Tuning an antibody against a peptidoglycan binding-like domain

The target was a peptidoglycan binding-like domain-containing protein from Calditerricola satsumensis.

Target sequence: MVIDGPLFGYAGVEYRKLVRGDRGSLVVLVQNRLRAAGYYKGSCHGVFDGATEYAVKRFQRAWGLPVTGLIGWQDYVALGLIE

Starting antibody Fv, numbered sequentially along each chain: VH: EVQLVESGGGLVQPGRSLRLSCAASGFTFSSYDMHWVRQVPGKGLEWVSGINKLGSLTGYVKSVKGRFTISRDNAKNSLYLQMNSLRAEDTALYYCVKLNHDDDDGNYFDSWGQGTLVTVSS VL: DIQMTQSPSTLSASVGDRVTITCRASQSIEDFLAWYQQKPGKAPKFLIYKASKLYRGTPSRFSGSGDGTEFSLTISSLQPDDFATYYCLENYQMPRTFGQGTKVEIK

Modelled complex:
């Protein structure tokens, strides 16, 4: 179940699952949050590349999340992008 | 220079509660993840709990999960550990530790307080 | 959980000796390993990160090596200040786990 409720209007962002190869503004937001948390060192270019996937796995391992390398709703909550 | 000063330890009976505090100075507290590590006197080290810089993520070692709650107040530069339902095996020196995110790809405990002693005994 | 096993548990040595402490992980932790030194009554002191990189202020007689599951800390010429207990720590995943420690004591 995707929890996109207040996300539907208040943040101006529609959240979806992100995987390697995805592009766009959601990827930029995730890259910025991973960089601020110390897991991502590249530019926030909006391409979910290998470096982004590695950073996601690092973040997930560090906090006991499922180590999938992709961004689901648990990961969005953990990054402080949704509530 | 980084300073971490723990307080709130003491002697308590099993089943009781304590709240540990750690006053931080010498760095931008809100920029760093914080952790608690404990050590039984004369024994090794055990990671207990961690909290990310935003306070949105926490982690616990299995033996304390559900009994201990880590929290932080970034406005007060303070880290806390609420310890409920204390057991004899929780007896230890509790260290407040700072995680370094700045060097290479690793995250490492680079600064430790001097610890506050918790004794749980009948 | 990852188990970290140090050996030896206790090591007796003289000033000037070359000493090596080993740490084994129960699964690969890549190079996400740190070494700490602890003297009685003091908090642990950070020595080495990323398996082999010296933290600032760590004397150059300390060196670390390893990758995957096998790691070592070497003190090339033991000094009086180096008699202490040494711990490895994996920072690869939660929960983070320490080795049980190696006490280096005077022979």
């Amino acid at each position: 179940m995707v929890i996109d409720g207040p996300l539907f209007g208040y943040a101006g962002v529609e959240y979806r699952k992100l995987v390697r190869g995805d592009r766009g503004s959601l990827v930029v937001l995730v890259q910025n949050r991973l960089r601020a948390a110390g897991y991502y060192k590249g530019s926030c270019h909006g391409v979910f590349d290998g470096a982004t996937e590695y950073a996601v796995k690092r973040f997930q391992r560090a906090w006991g999340l499922p180590v999938t390398g992709l961004i689901g709703w648990q990961d969005y909550v953990a990054l402080g992008l949704i509530e | 220079e980084v300073q971490l000063v723990e307080s709130g330890g003491g002697l308590v009976q099993p089943g009781r509660s304590l709240r540990l505090s750690c006053a931080a100075s010498g760095f931008t507290f809100s920029s760093y993840d914080m952790h608690w590590v404990r050590q039984v006197p004369g024994k090794g080290l055990e990671w207990v709990s961690g909290i990310n810089k935003l306070g949105s993520l926490t982690g616990y070692v299995k033996s304390v999960k559900g009994r201990f709650t880590i929290s932080r107040d970034n406005a007060k530069n303070s880290l806390y550990l609420q310890m409920n339902s204390l057991r004899a095996e929780d007896t230890a020196l509790y260290y407040c530790v700072k995680l370094n995110h700045d060097d290479d790809d690793g995250n490492y405990f680079d600064s430790w307080g001097q610890g506050t002693l918790v004794t749980v005994s009948s | 959980d990852i188990q970290m096993t140090q050996s030896p548990s206790t090591l007796s040595a003289s000033v000037g000796d070359r000493v090596t402490i080993t740490c084994r992980a129960s699964q690969s932790i890549e190079d996400f390993l740190a070494w700490y030194q602890q003297k009685p009554g003091k908090a642990p002191k950070f020595l080495i990160y990323k398996a082999s990189k010296l933290y600032r202020g760590t004397p150059s007689r300390f060196s670390g090596s390893g990758d995957g599951t096998e790691f070592s800390l070497t003190i090339s010429s033991l000094q009086p200040d180096d008699f202490a207990t040494y711990y490895c720590l994996e920072n690869y995943q939660m929960p983070r786990t320490f080795g049980q420690g190696t006490k280096v004591e005077i022979k």

Every structure described here, and every gain, loss or tie, was computed rather than measured.

The first trial changed light Met94 to Ser. The methionine lay against target Trp63, and its backbone hydrogen-bonded to that of target Arg61. Predicted affinity rose, and the substitution was kept. Serine gave up the tryptophan contact but preserved the backbone bond, suggesting that the main chain mattered more here than a long side chain.

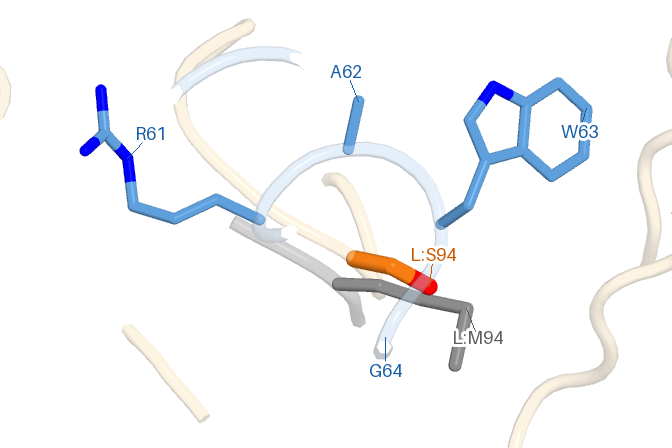
Light Met94 to Ser, with the old side chain in gray, the new one in orange, and target Arg61, Ala62, Trp63 and Gly64 in blue. Throughout, dashed lines are the polar contacts of just the one model drawn; the description keeps to bonds found in a majority of the models.

Trial 2 combined heavy Thr58 to Gly with heavy Gly106 to Ser. The original residues only grazed target Trp63 and Gly38, respectively. The pair scored level with the best design so far and was set aside. Heavy Gly58 stayed marginal and Ser106 found no lasting partner, so there was apparently little to gain or lose.

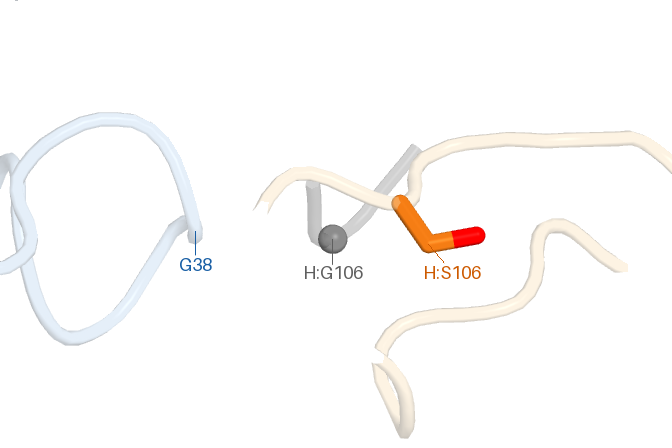
Heavy Gly106 to Ser, beside target Gly38.

Trial 3 changed heavy Gly106 to Tyr, near target Gly38, and light Tyr92 to Gly, removing a ring that rested on target Arg61. Predicted affinity fell sharply, and both were dropped. The variant could not be placed reliably on the target. Lost packing, a looser light-chain loop or crowding by the new tyrosine could each have contributed.

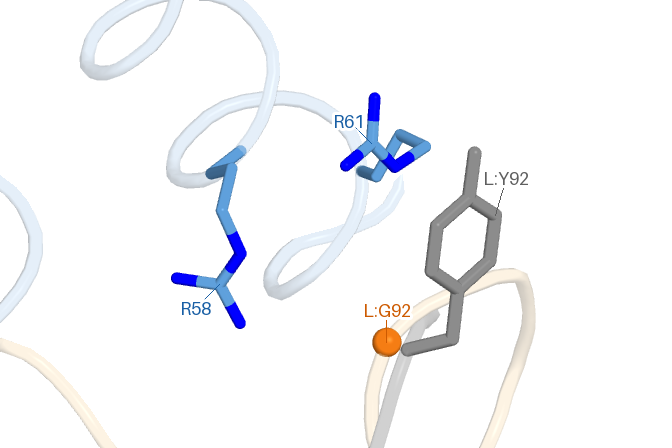
Light Tyr92 to Gly, overlaid on the earlier design's pose with target Arg58 and Arg61.

In trial 4, the substitution was heavy Ser56 to Thr, at a position that brushed target Val77 and Ala78. Predicted affinity held steady, so serine stayed. Threonine, which keeps the hydroxyl and adds a methyl group, made only faint contact with target Ala78.

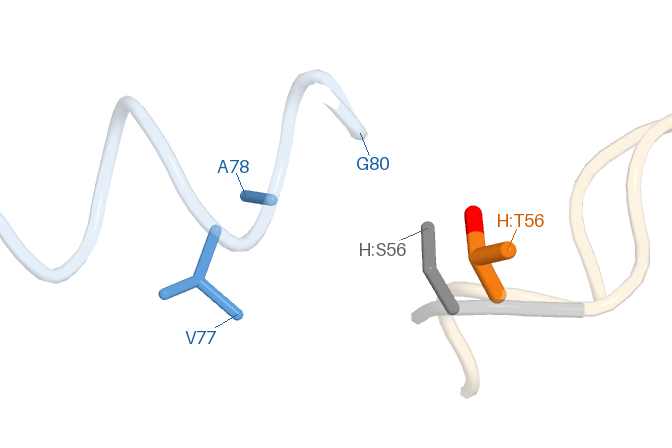
Heavy Ser56 to Thr, with target Val77, Ala78 and Gly80.

Trial 5 changed the same lightly engaged residue, heavy Ser56, to Glu. This scored below the best design so far and was discarded. Glutamate skimmed target Val77, Gly80 and Ile82. Elsewhere, heavy Asn107 gained a hydrogen bond to the backbone of target Ala37, while heavy Leu57 lost contact with target Phe59. A long acid with no positive partner may have been a poor fit near the target's acidic C-terminus.

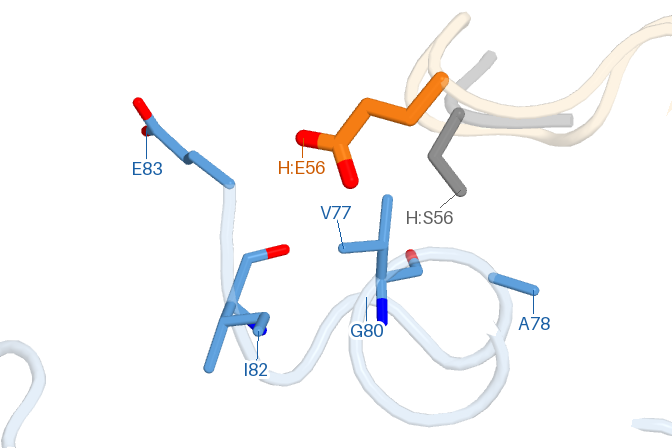
Heavy Ser56 to Glu, with target Val77, Ala78, Gly80, Ile82 and Glu83.

Trial 6 paired light Tyr92 to Asp with light Gln93 to Tyr. Both original residues leaned on target Arg61. Predicted affinity rose, and the pair was carried forward. Light Asp92 formed salt bridges with target Arg58 and Arg61, and light Tyr93 both lay against that Arg61 and hydrogen-bonded to it. Light Glu30 gained a salt bridge to the same arginine, and light Arg96 a hydrogen bond to the backbone of target Ala62. The two target arginines sit about a helical turn apart, so one carboxylate can reach both. That probably helped, although neither substitution was tested alone.

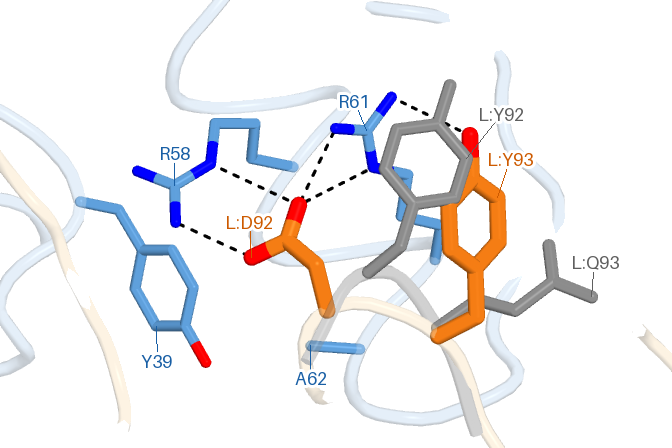
Light Tyr92 to Asp and Gln93 to Tyr, with target Tyr39, Arg58, Arg61 and Ala62.

Trial 7 made heavy Ser56 to Gly and light Arg96 to Met. The serine just reached target Ala78, while the arginine bonded to the backbone of target Ala62. The variant scored below the best design so far and was not kept. Neither new residue held a stable contact, and light Tyr93 lost its hydrogen bond to target Arg61, though heavy Asp104 settled against target Lys41. Methionine's side chain cannot donate a hydrogen bond, a plausible cost, but the flexible glycine may also have contributed.

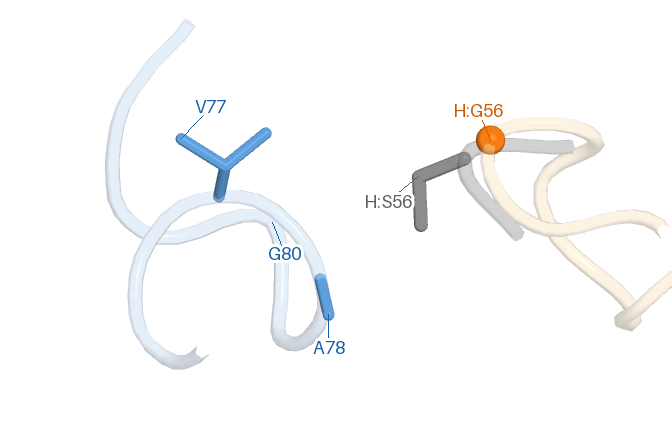
Heavy Ser56 to Gly, with target Val77, Ala78 and Gly80.

Trial 8 brought together heavy Asp33 to Glu, heavy Asn52 to Met, heavy Asp105 to Tyr and light Ser94 to Trp. Heavy Asn52 and, by now, light Ser94 rested on target Trp63, which heavy Asp33 only grazed. Heavy Asp105 brushed target Lys41. Predicted affinity fell, and the set was dropped.

Heavy Glu33 hydrogen-bonded to target Tyr39 and met Trp63, heavy Met52 lay against target Phe59 and Trp63, and heavy Tyr105 remained peripheral. Light Trp94 kept the backbone bond and spread over target Ala62, Trp63 and Gly64. Heavy Lys53 also reached target Ala36, but light Glu30 lost its packing against target Tyr54. The mostly richer contacts did not explain the decline, though the added bulk may have strained the fit.

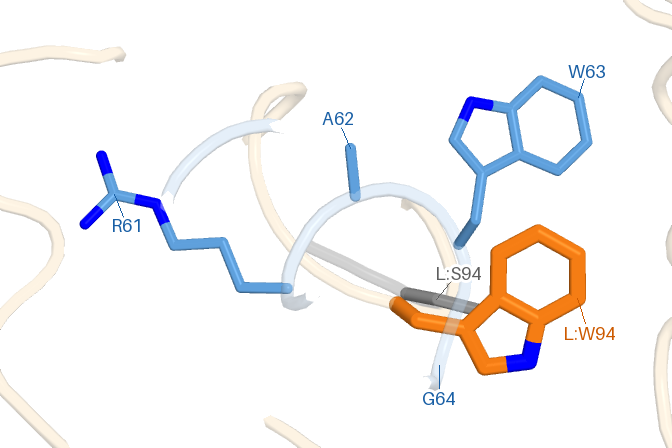
Light Ser94 to Trp, with target Arg61, Ala62, Trp63 and Gly64.

Trial 9 changed light Glu30 to Leu. The glutamate lay against target Tyr54, hydrogen-bonded to it and formed a salt bridge with target Arg61. The result scored far below the best design so far, so glutamate stayed. Leucine made no lasting contact, and light Tyr93 again lost its hydrogen bond to target Arg61. Leucine is similar in size but has neither charge nor polar side-chain atoms, so this lone substitution pointed to the carboxylate as the important feature.

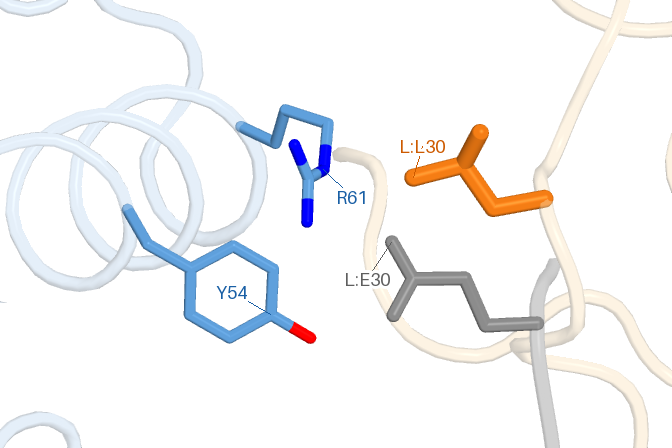
Light Glu30 to Leu, with target Tyr54 and Arg61.

Trial 10 shortened heavy Leu57 to Ala, where leucine had touched target Phe59, Trp63 and Ala78. Predicted affinity rose, and alanine was adopted. It retained the contacts with target Trp63 and Ala78, while heavy Asn52 gained a hydrogen bond to the backbone of that Ala78 and heavy Ser56 nestled against it. The smaller side chain probably let the loop sit closer to the target.

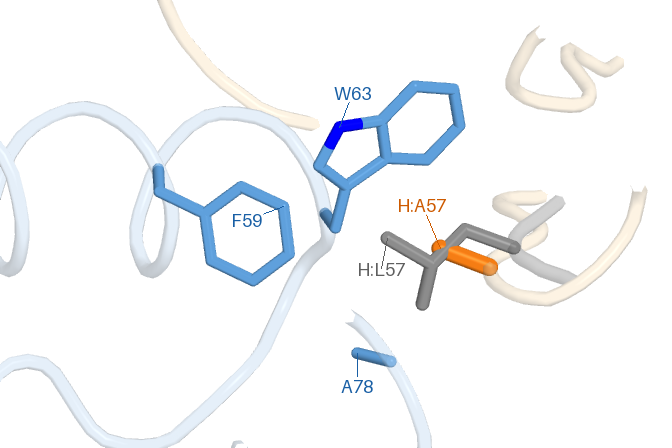
Heavy Leu57 to Ala, with target Phe59, Trp63 and Ala78.

Trial 11 repeated heavy Ser56 to Thr, now that the serine sat against target Ala78 and hydrogen-bonded to its backbone. Predicted affinity was essentially unchanged, and serine remained. Threonine preserved both interactions and added contact with target Gly80, suggesting that either small hydroxyl residue could serve.

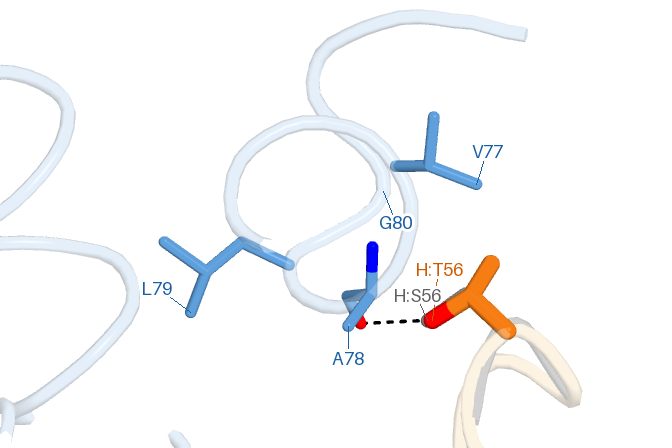
Heavy Ser56 to Thr, with target Val77, Ala78, Leu79 and Gly80.

Trial 12 made four heavy-chain substitutions: Asn52 to Phe, Ser56 to Thr, Asp105 to Gly and Asn107 to His. Heavy Asn52 touched target Trp63 and, like heavy Ser56, bonded to the backbone of target Ala78. Heavy Asp105 lay against target Lys41 and formed a salt bridge with target Arg58, which heavy Asn107 scarcely reached. The variant scored above the best design so far, and all four were kept.

Heavy Phe52 traded the hydrogen bond for a hydrophobic patch of target Ala37, Phe59, Trp63 and Leu79, and heavy Thr56 behaved as in trial 11. Heavy Gly105 used its backbone to hydrogen-bond to target Arg58. Heavy His107 bonded to that arginine and to the backbone of target Ala37, while resting on target Gly38 and Tyr39. The two new rings plausibly outweighed the lost salt bridge, but their contributions could not be separated.

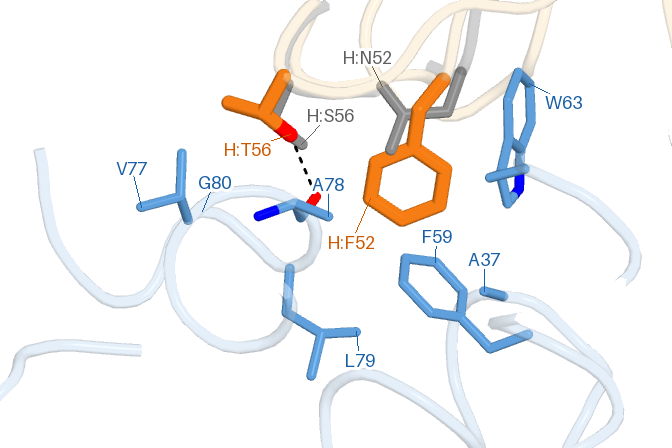
Heavy Ser56 to Thr and Asn52 to Phe, with target residues including Ala37, Phe59, Trp63, Ala78 and Leu79.

Trial 13 combined heavy Leu54 to Asp with light Glu30 to Asp, light Phe32 to Leu and light Asp92 to His. The leucine skirted target Arg33, Leu79 and Gly80. Light Glu30 engaged target Tyr54 and Arg61, light Phe32 lay on target Arg58, and light Asp92 bridged both arginines. Predicted affinity fell steeply, and none was retained. No dependable binding geometry emerged, so the new contacts were unknown. Shortening one acid while removing another and an aromatic ring may have undone the hold on the arginines.

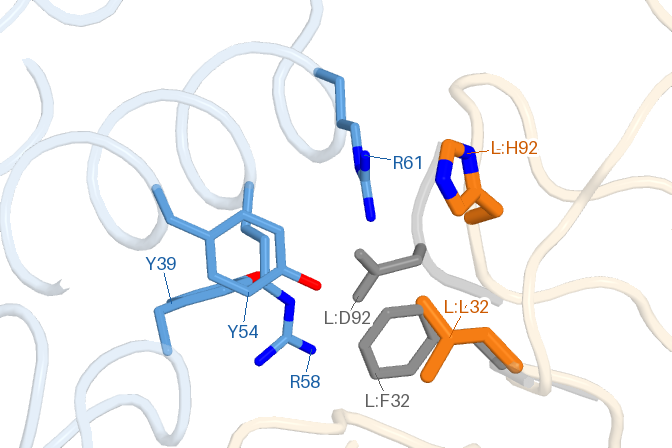
Light Asp92 to His and Phe32 to Leu, overlaid on the earlier design's pose with target Tyr39, Tyr54, Arg58 and Arg61.

Trial 14 restored two starting residues through heavy Phe52 to Asn and light Asp92 to Tyr. The phenylalanine covered the hydrophobic patch, and the aspartate paired with target Arg58 and Arg61. This scored below the best design so far and was discarded. Heavy Asn52 regained its bond to target Ala78 but touched only Trp63 of the patch. Light Tyr92 lay against target Arg61 with a hydrogen bond in place of the salt bridges, and light Tyr93 and Arg96 lost their hydrogen bonds to the target. Reduced burial, lost charge pairing or both were likely responsible.

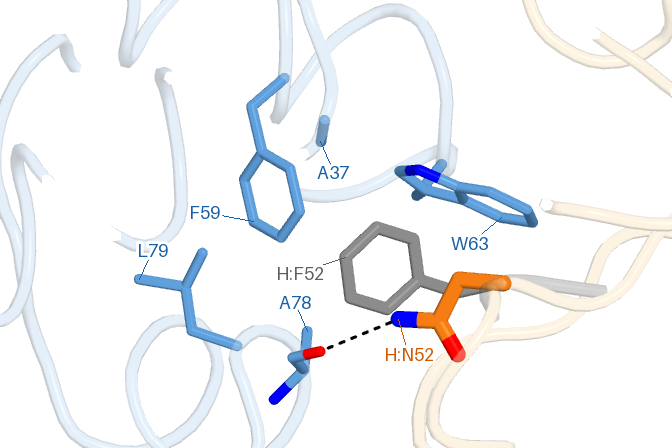
Heavy Phe52 to Asn, with target Ala37, Phe59, Trp63, Ala78 and Leu79.

Trial 15 changed heavy Asp103 to Trp, at a position in glancing contact with target Lys41. It scored on a par with the best design so far and was not adopted. Tryptophan was just as loosely engaged, so this position probably lay too far out for its chemistry to matter.

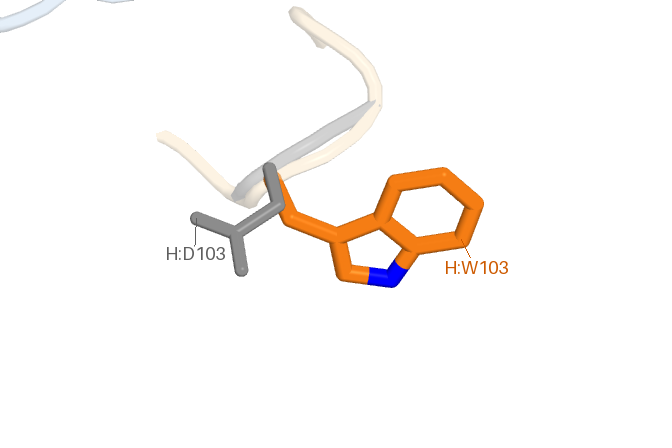
Heavy Asp103 to Trp, with no target residue near enough to be drawn.

The best design overall came from trial 12, with a predicted affinity far above the start and a confidently modelled interface. It carried heavy Phe52, Thr56, Ala57, Gly105 and His107, and light Asp92, Tyr93 and Ser94.

Final sequences: VH: EVQLVESGGGLVQPGRSLRLSCAASGFTFSSYDMHWVRQVPGKGLEWVSGIFKLGTATGYVKSVKGRFTISRDNAKNSLYLQMNSLRAEDTALYYCVKLNHDDDGGHYFDSWGQGTLVTVSS VL: DIQMTQSPSTLSASVGDRVTITCRASQSIEDFLAWYQQKPGKAPKFLIYKASKLYRGTPSRFSGSGDGTEFSLTISSLQPDDFATYYCLENDYSPRTFGQGTKVEIK

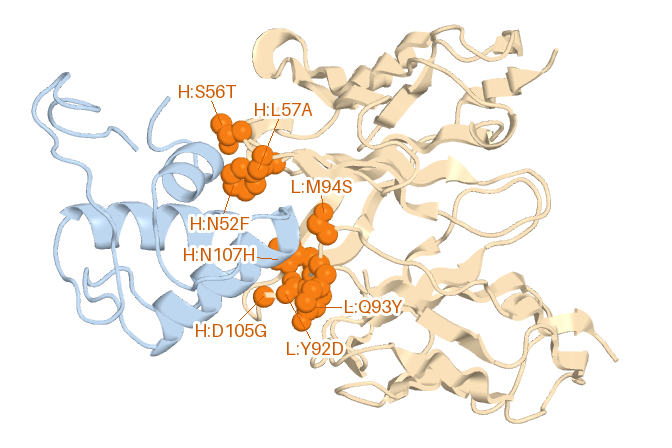
The final complex, with the target in pale blue, the binder in pale orange and the side chains that differ from the start as orange spheres.

The predictions favored a binder that met target Arg58 and Arg61 with acids and aromatic rings. That meant glutamate at light 30, which also bonded to target Tyr54, aspartate at light 92, and light Phe32 and Tyr93 lying against the arginines. Nearby target backbone was held by the main chain of a small residue at light 94 and by a hydrogen-bond donor, arginine, at light 96.

Around target Phe59, Trp63 and Ala78, the favored arrangement was an aromatic ring at heavy 52, alanine at heavy 57 and serine or threonine at heavy 56. Heavy His107, which arrived with Gly105, linked target Ala37 to Arg58. The changes to avoid were removing the light-chain acids, placing glutamate at heavy 56 and, more tentatively, enlarging several residues around target Trp63 at once. Substitutions at the fringe, at heavy 58, 103 and 106, brought no predicted gain.